# Designing a minibinder for a DUF6827 domain-containing protein

The target is a DUF6827 domain-containing protein from Dinophyceae.

Target sequence: MAPSANLVTRPGSVRSYITVQKYGRDDVLTHLDAYHATVMSTNWADYLNLVYSVPFWEAELEKLTSVVQPYLHEKEVGAKFAEVQEMMDVFYECEDVRDHLNELAELATRASGFMGTGFQAEEKVENMDDHAKQCAEAYGKLLEKHPDFKPKIEQTVGHGLAILRQKHKFKFGSMHRYFY

Starting binder: MFQEMVMEAPYLTEEEFEVFAKIHRKARKYWREYKKAGDPEALEEAEAYIAQLREMLERAKARAEAEEGEGGQ

Predicted structure:
């Protein structure tokens, strides 16, 4: 065990010692930027690959939330952490709408496969206009509430709405005429 | 715990993985709601989905072990 660290510190250098302790703050800012860049660079529509990424994002956000606390009152740290929180809120809201759209696409596909029976196809999609309208309204609210995330929202949700409308060329395809 | 389950996902078939991914997202959603608001119903939902995920993974791992024991392929 070497006491050399004690030998280099003079009793009159308390001020210099305190200044050196700020390395943790700069590391937190770097982590916030890296976290933001990592999530923003990922395709939020690729839900199968996101299974591998999102649990690590959530674990990392938990750690980051813990280590930012001592500095959260500082303007720069507070603002960057708020940006990360908004990003994750948008991501989760996009996931909900994306999943709802994927469920509608699956149901519409099965309903078109039942068109030979006619009756079951109509019964299975009876309220799909209401669900598609809900998705379109949620998409509109996301764009209004989070304008800085418009490209991500469009990539994650908007294309899904357009494809759903194009895939339904028979009678219940009209459910898409009430959104956008 | 959600990270740990993902590390075992390669045992799943493509069809099983699609189901797993949907249930995994639901479990994470209810777990997050529980952590945010303390809702005991959200905890119950999360735990039910987690149990389904573990069962799927255990079945897939058991299948892989049985196949390895039969022919090593």
């Amino acid at each position: 065990m070497a006491p050399s660290a004690n030998l280099v510190t003079r009793p009159g250098s308390v001020r210099s010692y305190i200044t050196v302790q700020k390395y943790g703050r700069d590391d937190v800012l770097t982590h916030l930027d890296a976290y933001h860049a990592t999530v923003m660079s990922t395709n939020w529509a690729d839900y199968l690959n996101l299974v591998y990424s999102v649990p690590f994002w959530e674990a990392e956000l938990e750690k980051l939330t813990s280590v930012v606390q001592p500095y959260l009152h500082e303007k720069e740290v507070g603002a960057k952490f708020a940006e990360v929180q908004e990003m994750m809120d948008v991501f989760y809201e996009c996931e909900d709408v994306r999943d709802h759209l994927n469920e509608l696409a699956e149901l519409a596909t099965r309903a078109s496969g039942f068109m030979g029976t006619g009756f079951q196809a109509e019964e299975k999609v009876e309220n799909m206009d209401d669900h598609a309208k809900q998705c379109a309204e949620a998409y509109g609210k996301l764009l209004e509430k989070h304008p800085d995330f418009k490209p991500k929202i469009e990539q994650t949700v908007g294309h899904g709405l357009a494809i759903l409308r194009q895939k339904h060329k028979f009678k219940f395809g009209s459910m898409h005429r009430y959104f956008y | 715990m959600f990270q740990e389950m993902v590390m075992e996902a390669p045992y799943l078939t493509e069809e099983e993985f699609e189901v797993f991914a949907k249930i995994h997202r639901k479990a994470r959603k209810y777990w997050r709601e529980y952590k945010k608001a303390g809702d005991p119903e959200a905890l119950e939902e999360a735990e039910a989905y987690i149990a389904q995920l573990r069962e799927m993974l255990e079945r897939a791992k058991a299948r892989a072990e049985a196949e390895e024991g039969e022919g090593g392929q």

All structures and binding outcomes here are computed predictions, not measurements.

## Phe2Ile, Gln3Arg and Arg32Tyr

Putting isoleucine in place of the binder's Phe2, arginine in place of Gln3 and tyrosine in place of Arg32 is predicted to be detrimental to binding, relative to the starting design. On the first helix, Ile2 loses target Pro55 and Arg3 loses target Phe56. On the second, Tyr32 keeps target Tyr92 and adds a hydrogen bond to Asp89, but Arg28 loses its salt bridge to target Glu58. The starting design remains the current lead.

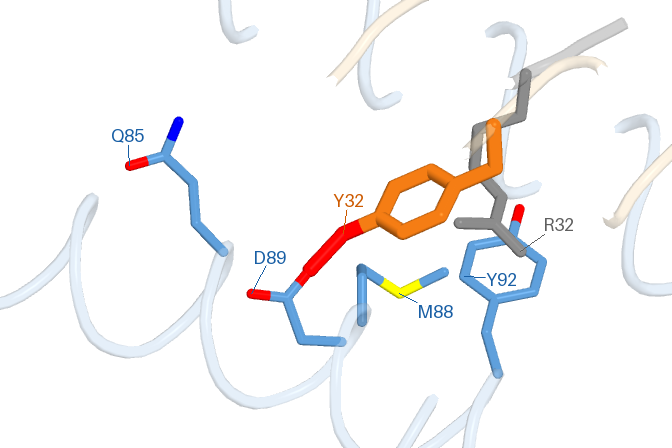
Arg32Tyr near target Asp89 and Tyr92, with the old side chain gray, the new one orange and target residues blue. Only one of the repeated predictions is pictured each time, with dashes for its possible hydrogen bonds; the text counts only contacts that most of the models share.

## Gln3Asn, Arg28Lys and Lys29Glu

With asparagine in place of Gln3, lysine in place of Arg28 and glutamate in place of Lys29, predicted recognition deteriorates sharply. No reliable binding arrangement emerges. In the current lead, Arg28 pairs with target Glu58 and Glu95, and Lys29 with Asp96, so Glu29 may be repelled by this acidic patch.

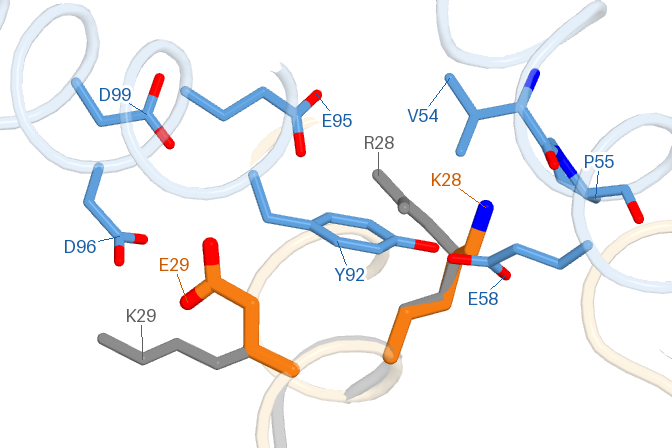
Arg28Lys and Lys29Glu, laid onto the earlier pose, near target Glu58, Glu95 and Asp96.

## His24Ala, Arg28Phe and Arg32Lys

My read on alanine in place of His24, phenylalanine in place of Arg28 and lysine in place of Arg32: a large loss in predicted affinity. The binder cannot be placed with confidence. The original side chains rest on target Pro55, Val54 and Tyr92, respectively, so three anchors change at once.

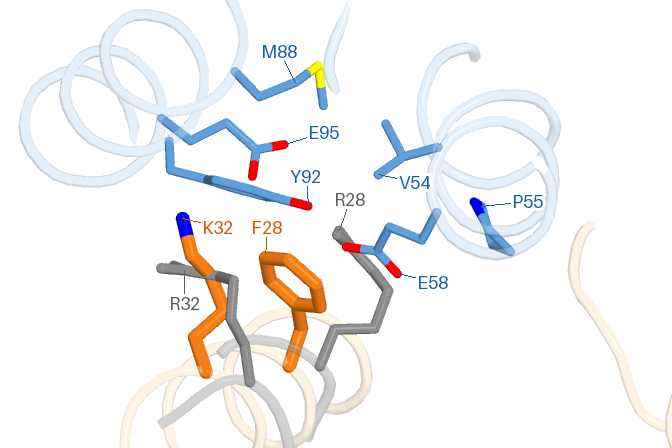
Arg28Phe and Arg32Lys, laid onto the earlier pose, near target Val54, Glu58 and Tyr92.

## Gln3Met, Glu18Lys and Arg28Phe

With methionine in place of Gln3, lysine in place of Glu18 and phenylalanine in place of Arg28, modelled engagement wanes greatly. Met3 preserves the old contacts, while Lys18 leaves target Leu48. Phe28 lies against target Val54, Glu58 and Tyr92, but its uncharged ring cannot form salt bridges.

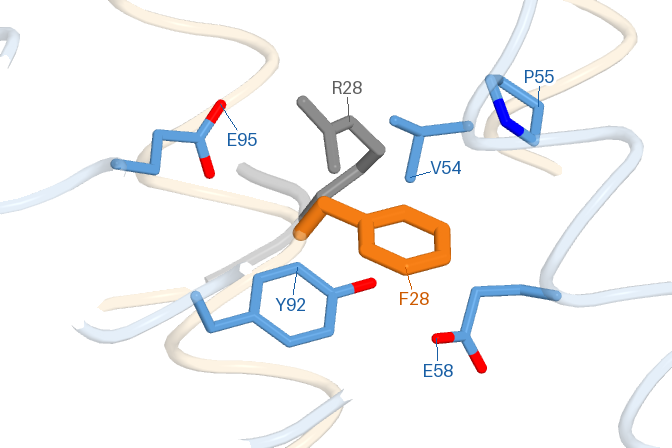
Arg28Phe near target Val54, Glu58, Tyr92 and Glu95.

## Arg28Trp

Tryptophan in place of Arg28 is predicted to be very detrimental to binding. The indole meets target Val54 and Tyr92, but the salt bridges to Glu58 and Glu95 disappear. Because this mutation stands alone, it suggests that aromatic packing cannot replace charge pairing here.

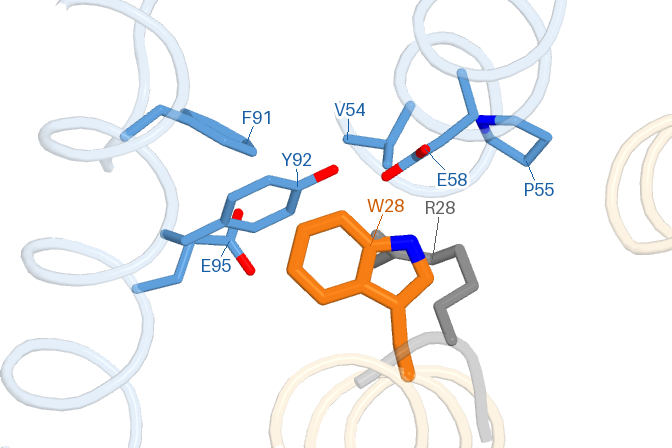
Arg28Trp near target Val54, Glu58, Tyr92 and Glu95.

## Gln3Glu

With glutamate in place of Gln3, recognition is expected to improve. Both side chains touch target Pro55 and Phe56, so contacts do not explain the gain. A negative charge near a helix's amino terminus can stabilize it, which may contribute. This variant becomes the current lead.

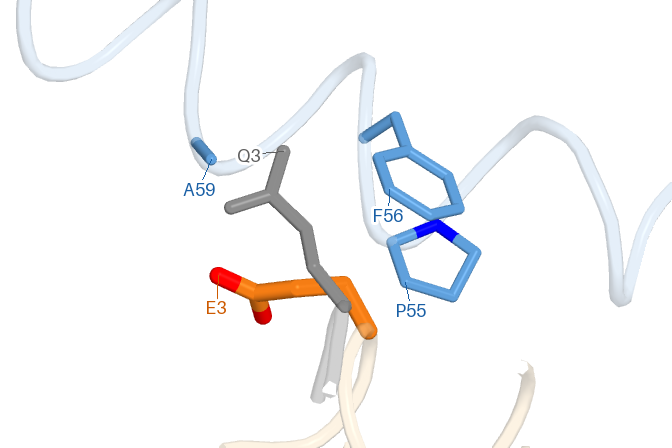
Gln3Glu near target Pro55, Phe56 and Ala59.

## Val6Ala, Glu18Asp and Arg28Lys

Alanine in place of Val6, aspartate in place of Glu18 and lysine in place of Arg28 bring a large drop in predicted affinity. The binder shifts, Ala6 only grazes target Val51 and Tyr52, and Asp18 approaches the like-charged target Glu106. Lys28 loses the bridge to target Glu58, hinting that arginine's reach and broad guanidinium group matter as well as charge.

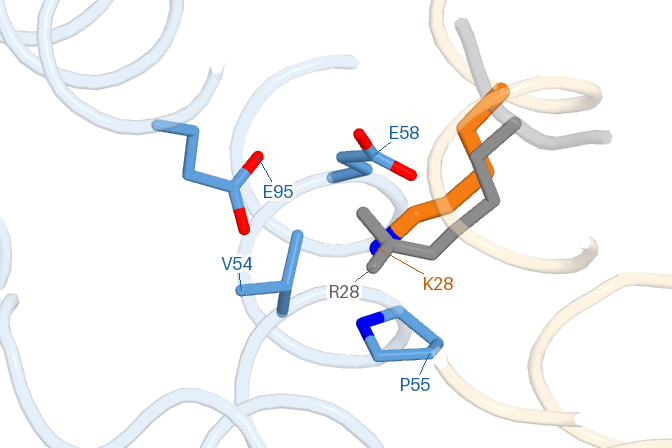
Arg28Lys near target Val54, Pro55 and Glu58.

## Glu3Asp, Arg32His and Ala37Ser

With aspartate in place of Glu3, histidine in place of Arg32 and serine in place of Ala37, predicted engagement wanes. The binder moves, though Asp3 still meets target Pro55 and Phe56. Position 37 has no lasting target contact either way. His32 retains target Tyr92 but gives up the salt bridge that Arg32 makes to Glu58 in the current lead.

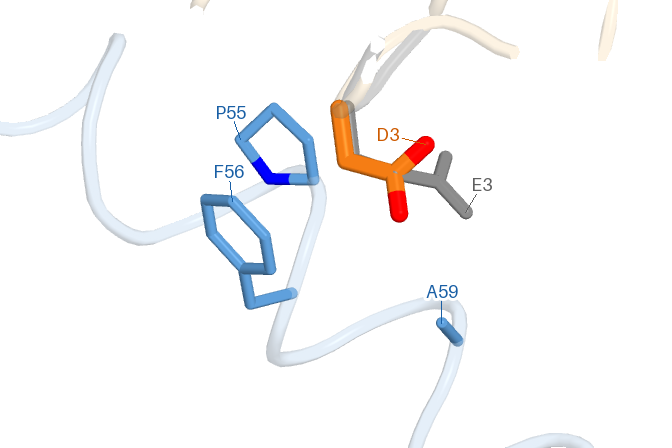
Glu3Asp near target Pro55, Phe56 and Ala59.

## Glu3Met, Val19Ile and Arg25His

Methionine in place of Glu3, isoleucine in place of Val19 and histidine in place of Arg25 are together expected to be detrimental to binding. Met3 loses target Pro55, and position 19 stays off the interface. His25 exchanges a salt bridge to target Asp99 for a hydrogen bond and removes a positive charge beside target Arg98. The bridge from Arg32 to target Glu58 also goes, and the individual effects cannot be separated.

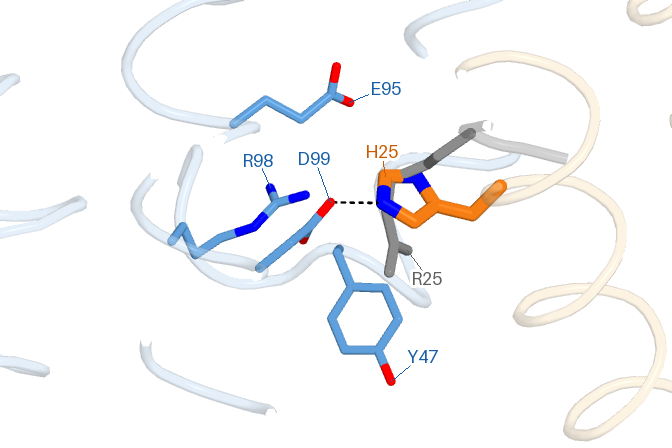
Arg25His near target Tyr47, Glu95, Arg98 and Asp99.

## Glu44Arg

With arginine in place of Glu44, recognition is expected to continue essentially unaltered. Neither side chain on this third helix holds a target contact, which probably explains why charge reversal is tolerated. The current lead keeps Glu44.

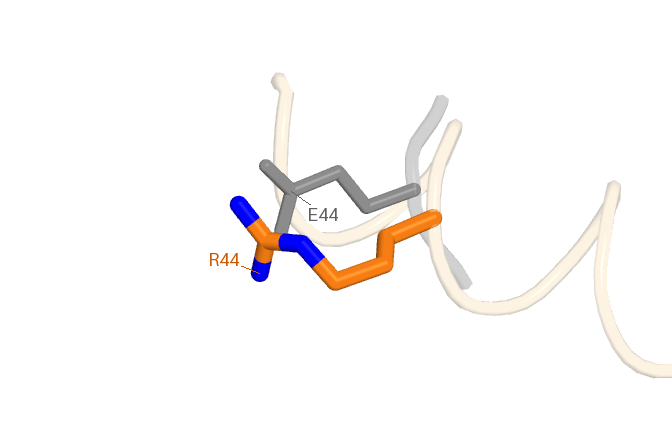
Glu44Arg, with no target residue close enough to draw.

## Arg32His

My read on histidine in place of Arg32: a loss in predicted affinity. Histidine still lies against target Tyr92, but it is shorter and mostly neutral, and the salt bridge to Glu58 goes. Arg25 also loses its packing against target Asp99. In this setting, new contacts elsewhere evidently do not compensate.

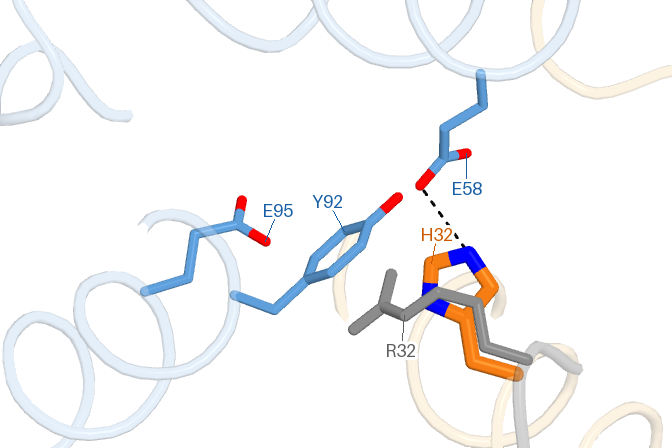
Arg32His near target Glu58, Tyr92 and Glu95.

## Ala21Lys, Arg28Met and Gln52Ile

With lysine in place of Ala21, methionine in place of Arg28 and isoleucine in place of Gln52, computed engagement falls steeply. No dependable complex emerges. Met28 cannot form a salt bridge with target Glu58, and Lys21 may crowd target Leu48 and Val51, which alanine just brushes. The binder's Gln52 has no stable target contact to lose.

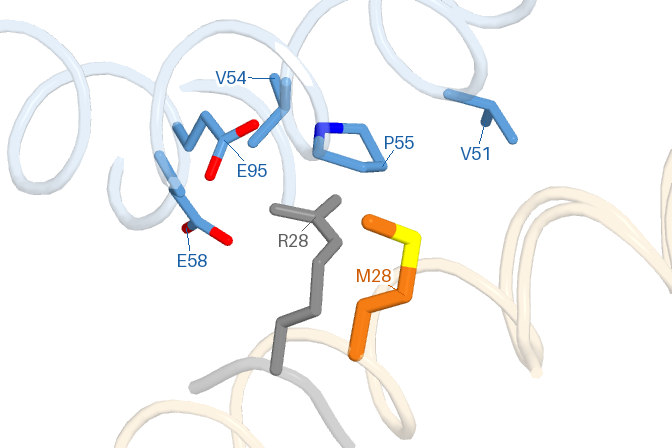
Arg28Met near target Val54, Pro55, Glu58 and Glu95.

## Val19Ile, Phe20Ala and Arg28Glu

Isoleucine in place of Val19, alanine in place of Phe20 and glutamate in place of Arg28 are predicted to be very detrimental to binding. The binder docks differently, with none of these positions holding the target. Phe20's light contact with target Val51 is gone, and target Glu58 and Glu95 plausibly repel Glu28.

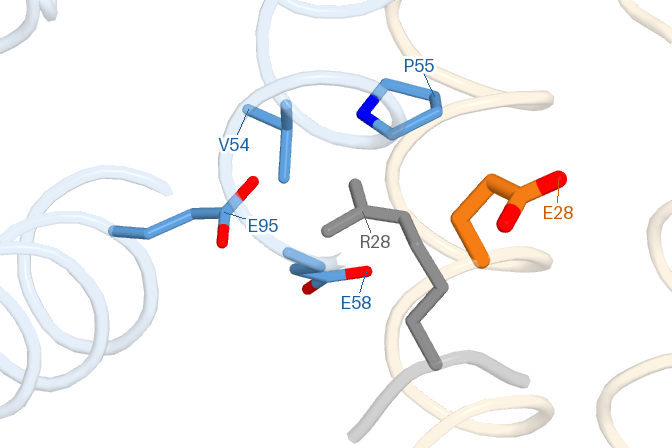
Arg28Glu near target Val54, Glu58 and Glu95.

## His24Leu, Arg25His and Arg32His

With leucine in place of His24, histidine in place of Arg25 and histidine in place of Arg32, predicted recognition improves. Position 24 moves from target Pro55 to Val51, a suitably nonpolar partner for leucine. His25 hydrogen-bonds to target Asp99, and His32 keeps Tyr92. As the binder shifts, Phe2 and Val6 gain target Pro55 and Glu3 gains Ala59, although Val6 and Phe17 leave Val51.

Arg32His is unfavorable alone, so the benefit seems to depend on its companions, perhaps through this repositioning. All three mutations enter the current lead.

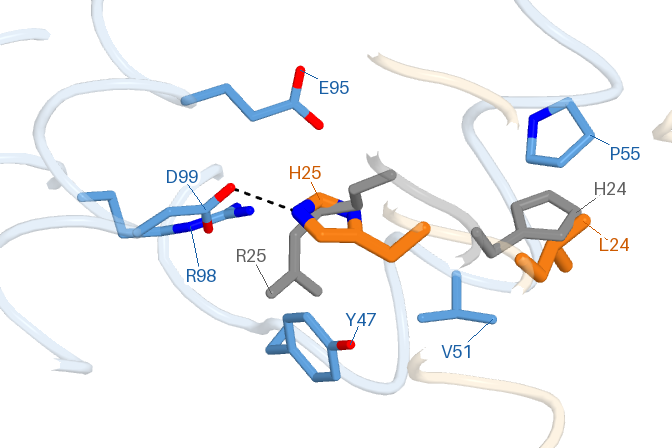
Arg25His and His24Leu near target Tyr47, Val51, Pro55 and Asp99.

## Glu3Gln, Leu12Ala and His25Arg

Glutamine in place of Glu3, alanine in place of Leu12 and arginine in place of His25 mean a large loss in computed affinity. Arg25 bridges to target Glu95, Asp96 and Asp99 but sits near the like-charged Arg98. The binder shifts, and Gln3 loses target Pro55 and Ala59. Loop position 12 has no steady target contact, though it might affect the fold. Extra salt bridges do not guarantee a better prediction.

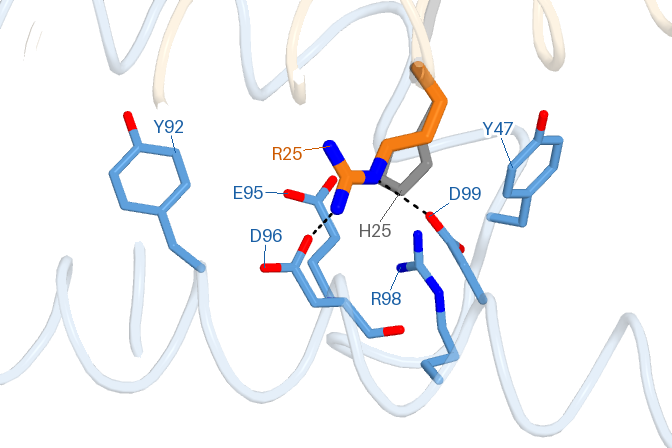
His25Arg, with the old binder laid onto the new pose, near target Glu95, Asp96, Arg98 and Asp99.

## Ala9Met, Phe17Lys and Gln52Met

With methionine in place of Ala9, lysine in place of Phe17 and methionine in place of Gln52, modelled engagement intensifies. Met9 reaches target Tyr52, which alanine does not, while Lys17 largely gives up phenylalanine's contact with that ring. The binder's Met52 stays off the interface. Flexible, nonpolar Met9 may take over Phe17's role, though no variant isolates it. This becomes the current lead.

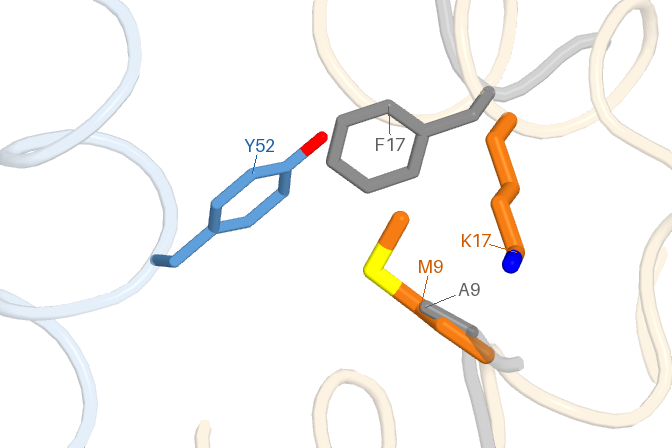
Phe17Lys and Ala9Met near target Tyr52.

## Arg28Met

Methionine in place of Arg28 is expected to be very detrimental to binding. It keeps target Pro55 but loses Val54 and the salt bridges to Glu58 and Glu95. The binder shifts, shedding contacts at Val6, Met7 and His25, which suggests that Arg28 positions both contacting helices. The current lead stands.

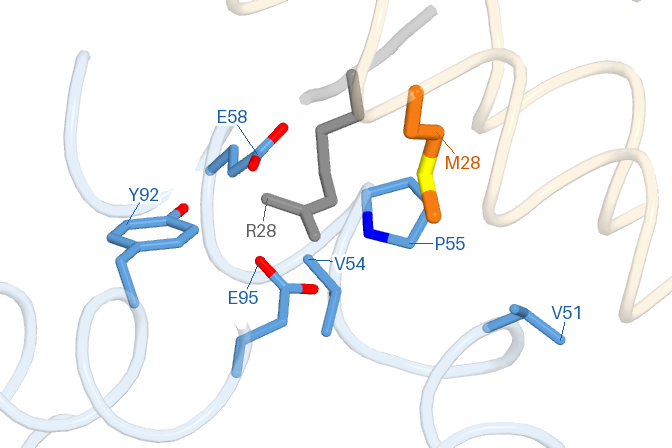
Arg28Met near target Val54, Pro55, Glu58 and Glu95.

## What the predictions favor

The best design carries Glu3, Met9, Lys17, Leu24, His25, His32 and Met52. It has a confidently modelled interface and is predicted to bind far better than the starting binder.

Final binder: MFEEMVMEMPYLTEEEKEVFAKILHKARKYWHEYKKAGDPEALEEAEAYIAMLREMLERAKARAEAEEGEGGQ

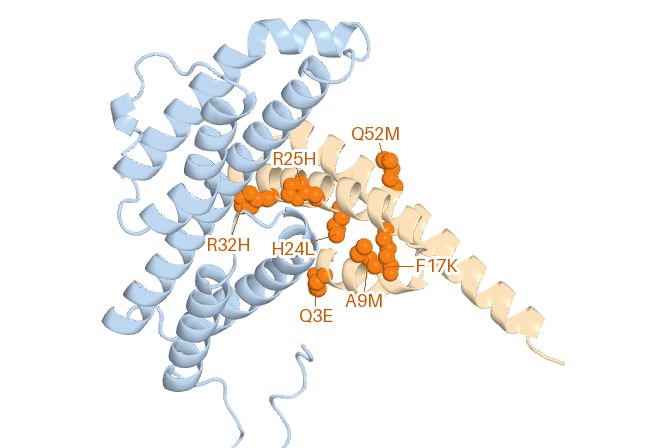
The final complex, with the target pale blue, the binder pale orange and side chains that differ from the start as orange spheres.

Above all, the predictions favor arginine at binder position 28, lying across target Val54 and Pro55 and pairing with Glu58 and Glu95. Lys29 adds positive charge against target Asp96 and Asp99. Histidines at 25 and 32, meeting target Asp99 and Tyr92 respectively, are favored when introduced together with Leu24.

On the first helix, nonpolar Phe2, Val6, Met7 and Met9 cover target Tyr52, Pro55 and Phe56, and glutamate is preferred at position 3. The predictions argue against replacing Arg28, even with lysine, against facing the target's acidic patch with acidic side chains, and against accepting new contacts at the expense of this arrangement.